Target, the low molecular weight protein-tyrosine-phosphatase YwlE from Peptoniphilus: MKVLYICTGNTCRSPMAKLLAEVEADKKGIALSARSRGMAAHEGDALSMGALKVLAEEGIDGSFHRAKTVTDEDIEWADVIYAMTHTMAENLKRGWPQAADKIRPFAEIDIVDPFGGSLEIYRRAKDRIKETIEENMKGEAE

Starting design, a 66-residue minibinder: SSEETLRELRERYERLQRNYRNITGFLARFGPDDPEQARQARRLLEKNDRDMPEFAREFAEFRRRQ

The site is built largely from target loops, which carry T8 and G9, the stretch from M39 to D45, T69, and D113 and F115. Target helices add R13, T87, M88, N91, R94 and G95. The binder meets this surface with two helices and the loop between them. All structures and binding effects here are computed, not measured. Each candidate applies one or more substitutions to the working design, the best so far, and is compared with it.

## Candidate 1: F26M

Binder F26, in helix 1, rests against target M39 and A40. F26M likely makes the binder much looser than the working design. The model finds no reliable placement for the variant. Methionine is also hydrophobic, but its flexible chain may be a poor substitute for a broad, rigid ring on this nonpolar patch.

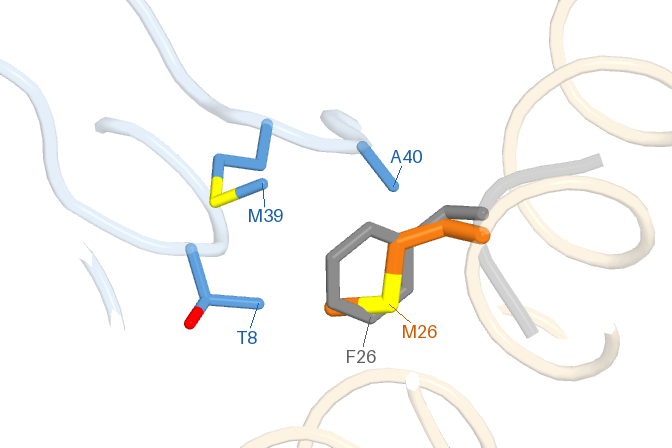
F26M near target T8, M39 and A40, with the old side chain gray, the new one orange and target residues blue. Dashes in these pictures mark polar contacts in a single prediction; some don't hold up in repeat predictions, and the text doesn't count them.

## Candidate 2: D34E

D34 sits in the binder's loop and touches target T87. Carrying D34E, the binder is predicted to attach far less firmly, and its position becomes uncertain. Since the charge is unchanged, length may be the problem: a short aspartate can stabilize a turn in ways that glutamate often cannot.

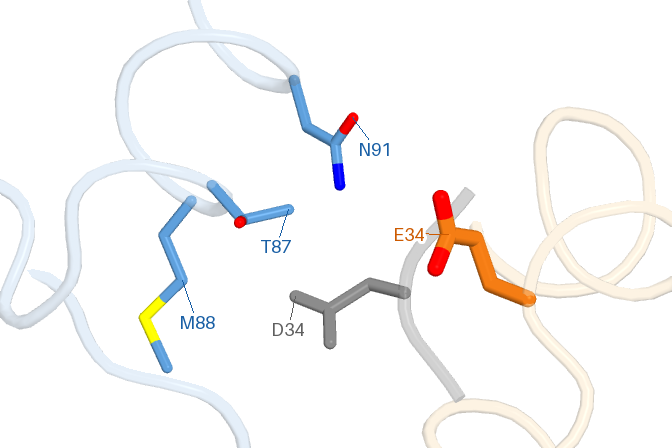
D34E laid onto the earlier design's pose, beside target T87, M88 and N91.

## Candidate 3: N48F

Binder N48, in helix 2, lies against target H42 and hydrogen-bonds to it. For the N48F variant, predicted affinity declines sharply. No dependable complex emerges. Phenylalanine cannot keep the hydrogen bond, and its ring may crowd the histidine.

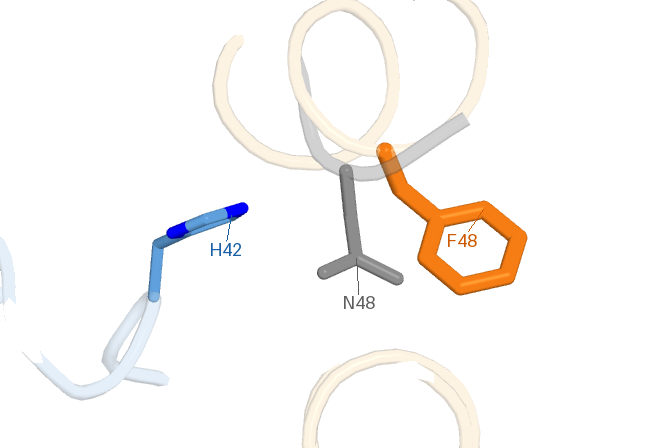
N48F beside target H42.

## Candidate 4: I23Y, R29K and N48D

Binder I23 touches target A40, R29 hydrogen-bonds to the backbone of target G95, and N48 bonds to target H42. Together, the three substitutions likely give a much looser binder, with no settled placement. Tyrosine adds bulk, lysine shortens the reach, and aspartate trades a hydrogen-bond donor for a charge. Their effects cannot be separated here.

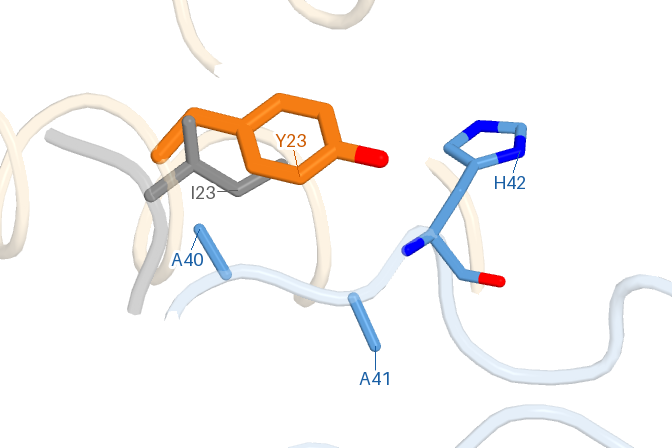
I23Y near target A40, A41 and H42.

## Candidate 5: Q37L

Binder Q37, early in helix 2, hydrogen-bonds to target T8 and N91 and touches M88. With Q37L, the binder is expected to attach less firmly. Leucine contacts only target T8, while binder D34 picks up a hydrogen bond to target N91. A branched, nonpolar side chain may fit awkwardly in this partly polar space.

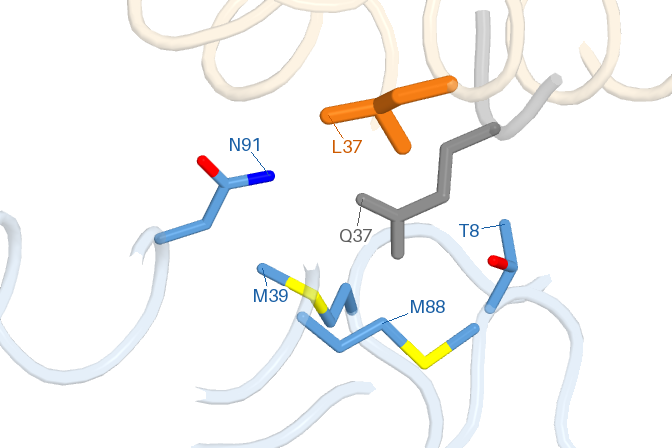
Q37L among target T8, M39, M88 and N91.

## Candidate 6: R18H, Q40T and K47T

Binder R18 forms a salt bridge with target E43, and Q40 hydrogen-bonds to target T8. Binder K47 lies along target H42 and pairs with D45. For this variant, computed affinity falls steeply, and the model cannot place the binder with confidence. Losing positive charges opposite an acidic loop is a plausible cause, though no single substitution can be blamed.

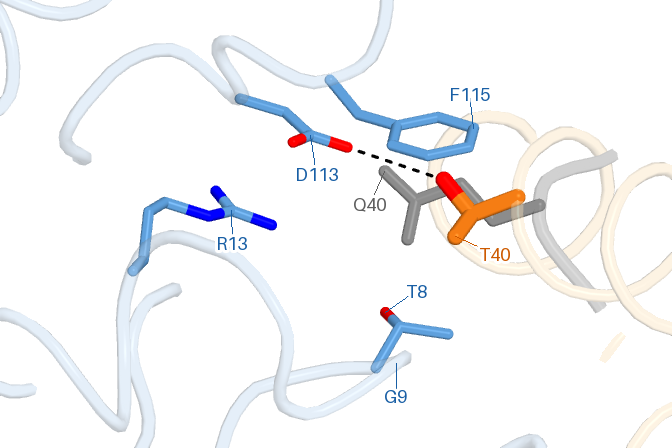
Q40T near target T8, G9, R13, D113 and F115.

## Candidate 7: L44N

Binder L44, in helix 2, leans on target H42. L44N likely makes the binder tighter, and the variant becomes the working design. Asparagine keeps the histidine contact and adds a hydrogen bond to the backbone of target A40. Satisfying an exposed backbone group, which leucine cannot do, probably explains the gain. It comes even though the hydrogen bonds from binder Q40 to target T8 and from binder N48 to target H42 drop out of this model.

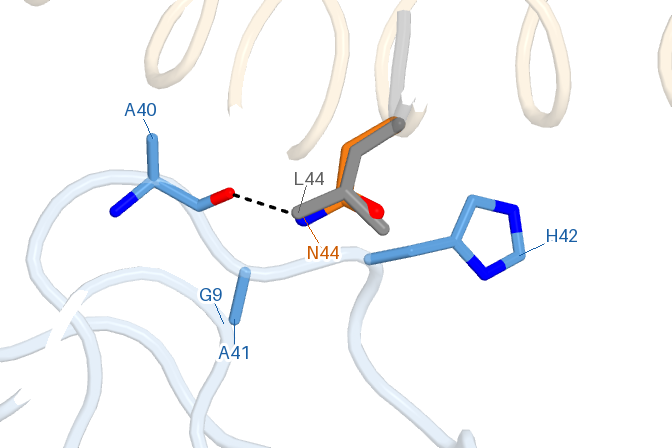
L44N beside target G9, A40, A41 and H42.

## Candidate 8: E8R, G25A and D51S

Binder E8 and G25, both in helix 1, have no lasting contact with the target, while D51 hydrogen-bonds to target H42. Carrying all three substitutions, the binder should attach with about equal predicted firmness, so the working design stays. R8 and A25 remain out of contact, and S51 only grazes the histidine. Binder R29 now bonds to the backbone of target R94 instead of bonding to that residue through its own backbone. The bond at position 51 appears dispensable, unless the other changes offset its loss.

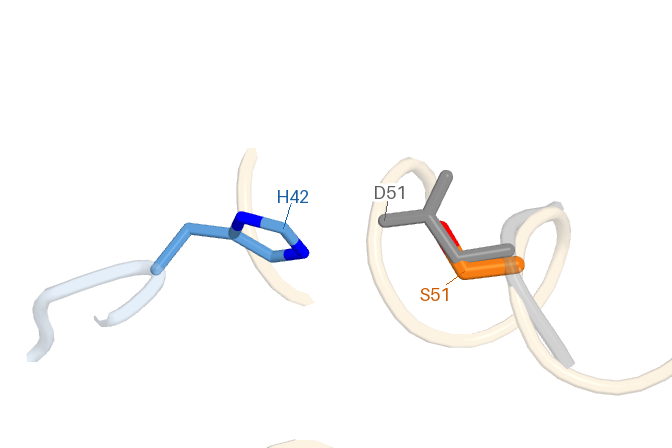
D51S beside target H42.

## Candidate 9: P32K, D51S and P53A

Binder P32 in helix 1 and P53 in helix 2 make no persistent target contact, and D51 bonds to target H42. For this variant, predicted affinity improves, and all three substitutions enter the working design. K32 and A53 stay clear of the target, and S51 just brushes H42, so contacts do not explain the gain. Proline lacks the backbone NH that a helix uses for hydrogen bonding, and replacing it may steady the fold. That would fit the lack of gain when D51S had other partners, but no substitution is isolated.

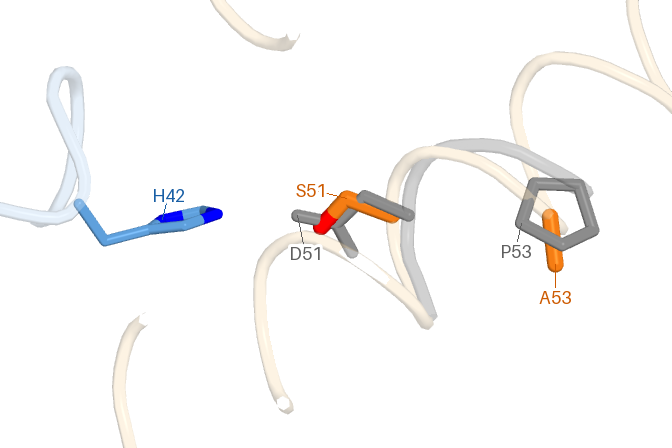
D51S and P53A, with target H42.

## Candidate 10: R29K

In the working design, binder R29 has only glancing contact with target R94 and G95. R29K likely leaves the binder neither tighter nor looser, and it is not kept. K29 hydrogen-bonds to target R94 through its own backbone, which needs no particular side chain. Either long, flexible, positive residue seems acceptable here.

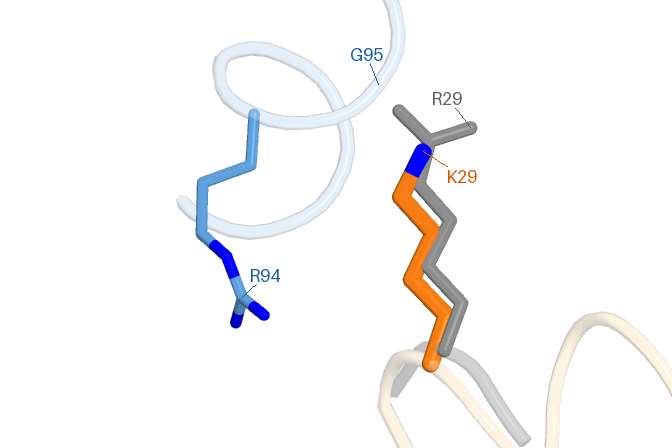
R29K near target R94 and G95.

## Candidate 11: R18K, N22H and F30L

In helix 1, binder R18 pairs with target E43, N22 touches target T69, and F30 nestles against target M39, N91 and R94. With these substitutions, the binder is predicted to attach much less firmly. K18 and H22 preserve the old contacts, but L30 retains only a faint touch on target N91.

Binder D34 gains a hydrogen bond to target T87, yet binder R15 loses its bond to the target E43 backbone, N19 leaves target H42, and D33 loses its salt bridge with target R94. The missing ring at position 30 is the natural suspect, although it is not tested alone.

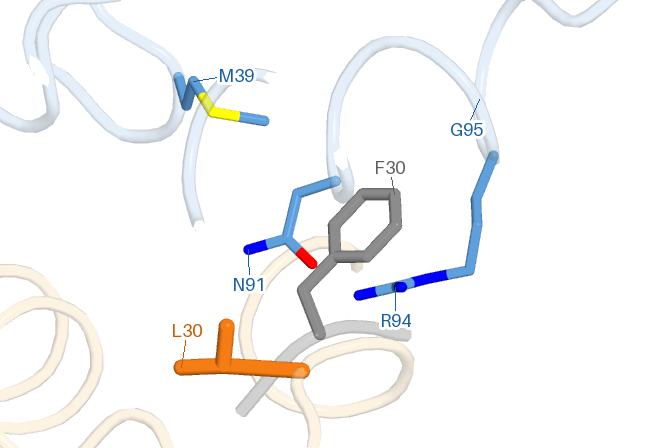
F30L near target M39, N91, R94 and G95.

## Candidate 12: Q40G

Binder Q40 now rests on target T8 and hydrogen-bonds to D113. For the Q40G variant, computed affinity holds steady, and the working design is unchanged. Glycine makes no regular target contact, and binder D34 slips away from target T87. The glutamine's contacts apparently contribute little overall, perhaps because they only repay the cost of immobilizing it and displacing water.

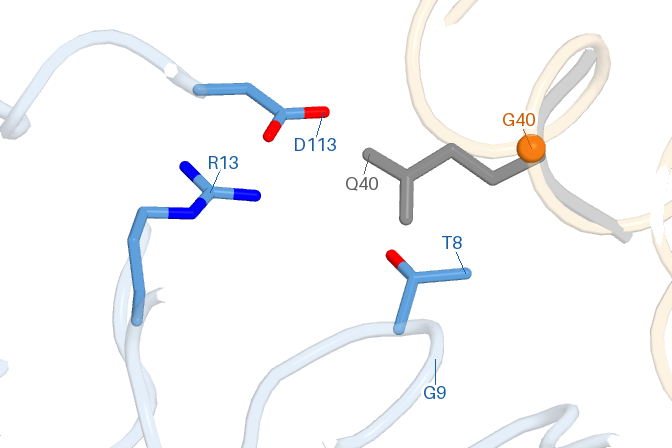
Q40G near target T8, G9, R13 and D113.

## Candidate 13: N48H

Binder N48 touches target H42 and, in the current working design, again hydrogen-bonds to it. N48H likely makes the binder far looser. H48 scarcely reaches the target histidine, and binder R15 loses its bond to the backbone of target E43. Both a polar ring and a nonpolar one have now fared badly here, which suggests that the position needs the size and geometry of a small amide.

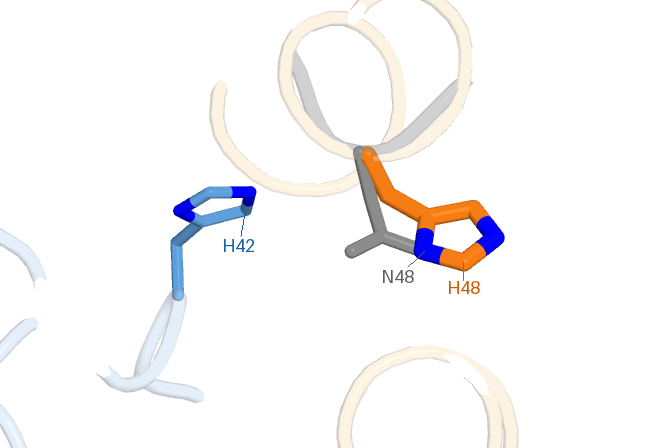
N48H beside target H42.

## Candidate 14: E36P

Binder E36, near the start of helix 2, lies close to the like charge of target D113. Carrying E36P, the binder is expected to attach far less firmly, and no trustworthy arrangement is found. Any relief of repulsion is apparently outweighed, perhaps because proline distorts the backbone where the loop leads into the helix.

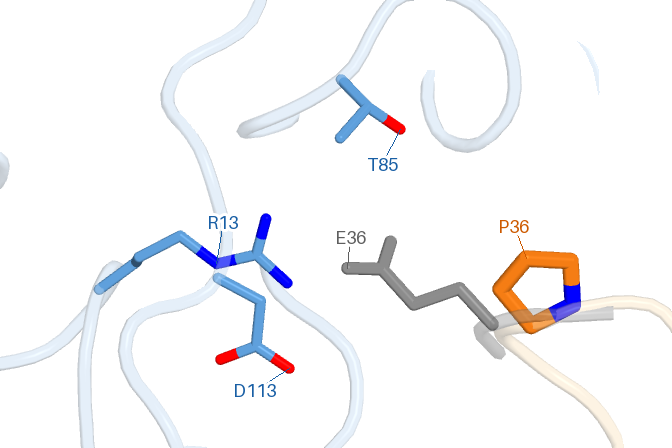
E36P laid onto the earlier design's pose, near target R13, T85 and D113.

## Candidate 15: N44L

Binder N44 bonds to the backbone of target A40 and touches H42. For the N44L variant, which restores the starting residue, predicted affinity declines. Leucine only skims target G9, A40 and H42, and binder Q40 loses its bond to target D113. The comparison now favors asparagine in both directions, supporting the inference that its bond to the target backbone matters.

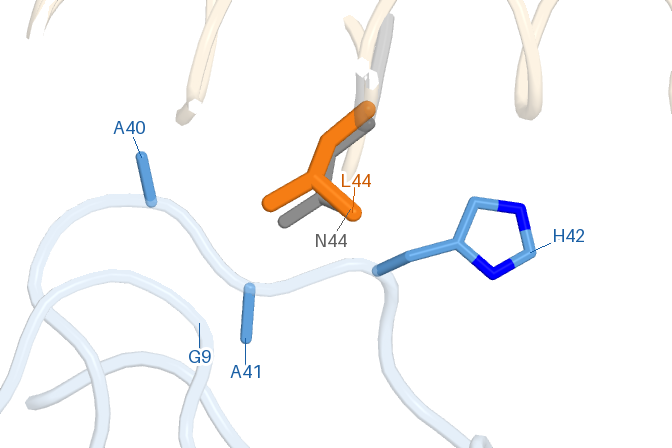
N44L beside target G9, A40, A41 and H42.

## Candidate 16: R29F

Binder R29 lightly contacts target R94 and G95. R29F likely yields a much looser binder, one that the model cannot dock convincingly. Such slight contacts do not explain so large a loss. Since lysine is tolerated, the position may need a flexible, charged side chain, with a rigid hydrophobic ring upsetting the local fit.

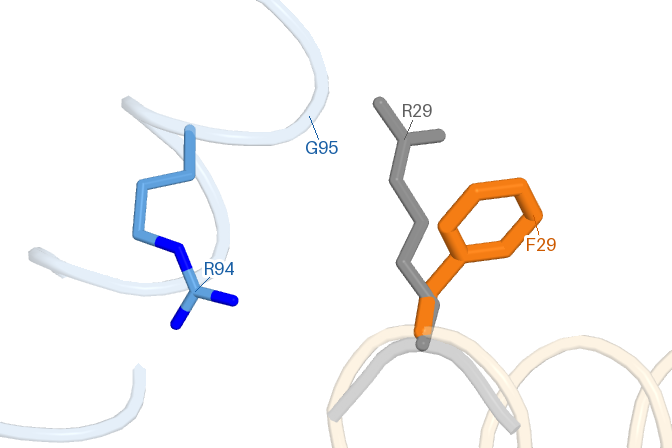
R29F laid onto the earlier design's pose, near target R94 and G95.

## Candidate 17: E36H

Binder E36 faces the negative charge of target D113. With E36H, the binder is predicted to attach about as firmly as before, and glutamate is retained. Histidine touches and hydrogen-bonds to target D113, but binder Q40 gives up its own bond to that residue, so the exchange may simply be even. The result also suggests that proline's trouble was its backbone constraint more than the loss of charge.

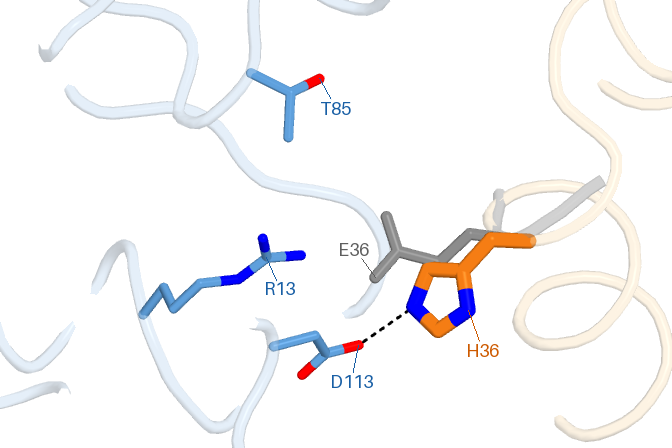
E36H near target R13, T85 and D113.

## Candidate 18: N19R, F26M and K47L

Binder N19 touches target H42 and E43 and bonds to the E43 backbone. Binder F26 covers target M39 and A40, while K47 contacts target H42 and pairs with D45. For this variant, computed affinity drops heavily, and the binding position is unresolved. F26M had a similar effect alone in the starting design and could suffice here, so little can be concluded about the other two.

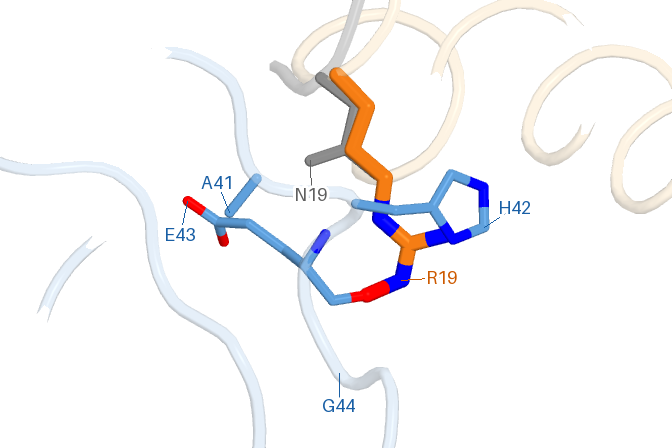
N19R near target A41, H42, E43 and G44.

## Candidate 19: Q37G

Binder Q37 now touches only target M88, without its original hydrogen bonds. Q37G likely makes the binder tighter, and it joins the working design. Glycine has just a slight contact with target T8, so no new bond of its own explains the gain. Removing the side chain may let the helix settle more comfortably against the target, which would also fit the earlier loss with bulky leucine.

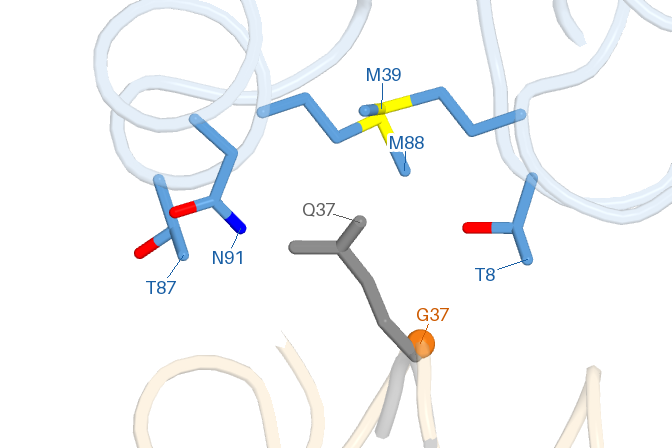
Q37G among target T8, M39, T87, M88 and N91.

## The final design

The best design overall is candidate 19: SSEETLRELRERYERLQRNYRNITGFLARFGKDDPEGARQARRNLEKNDRSMAEFAREFAEFRRRQ

It carries P32K, Q37G, L44N, D51S and P53A. It is predicted to bind far better than the starting design, and its interface is modelled with confidence. Most of the original contacts persist, and binder E36 forms a salt bridge with target R13 while remaining close to D113.

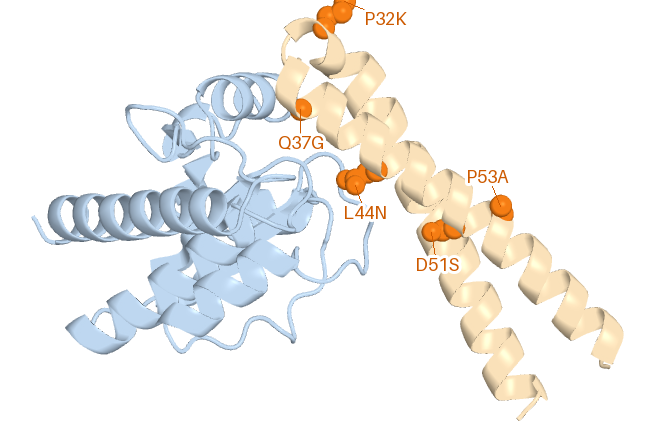
The whole final complex, with the target pale blue, the binder pale orange and side chains that differ from the start as orange spheres.

## What this target wants

The predictions favor small, polar side chains along the target loop from A40 to D45. Binder N44 bonds to the target A40 backbone and N48 to target H42, whereas leucine at 44 and rings at 48 lower predicted affinity. Binder R15 and N19 hold the target E43 backbone, and R18 and K47 pair with target E43 and D45. These contacts seem worth preserving, though none of the four binder residues is changed alone.

Around target M39, the predictions favor aromatic packing from binder F26 and probably F30. Nearby, binder D33 pairs with target R94, and the loop prefers aspartate to glutamate at 34. Binder position 37 does best with glycine, and leucine is to be avoided there.

Other binder positions offer latitude: 29 accepts arginine or lysine but not phenylalanine, 36 accepts glutamate or histidine but not proline, and 40 can lose its side chain. Finally, the predictions favor replacing the helical prolines at 32 and 53 together with D51S, a combination that helps without adding any target contact.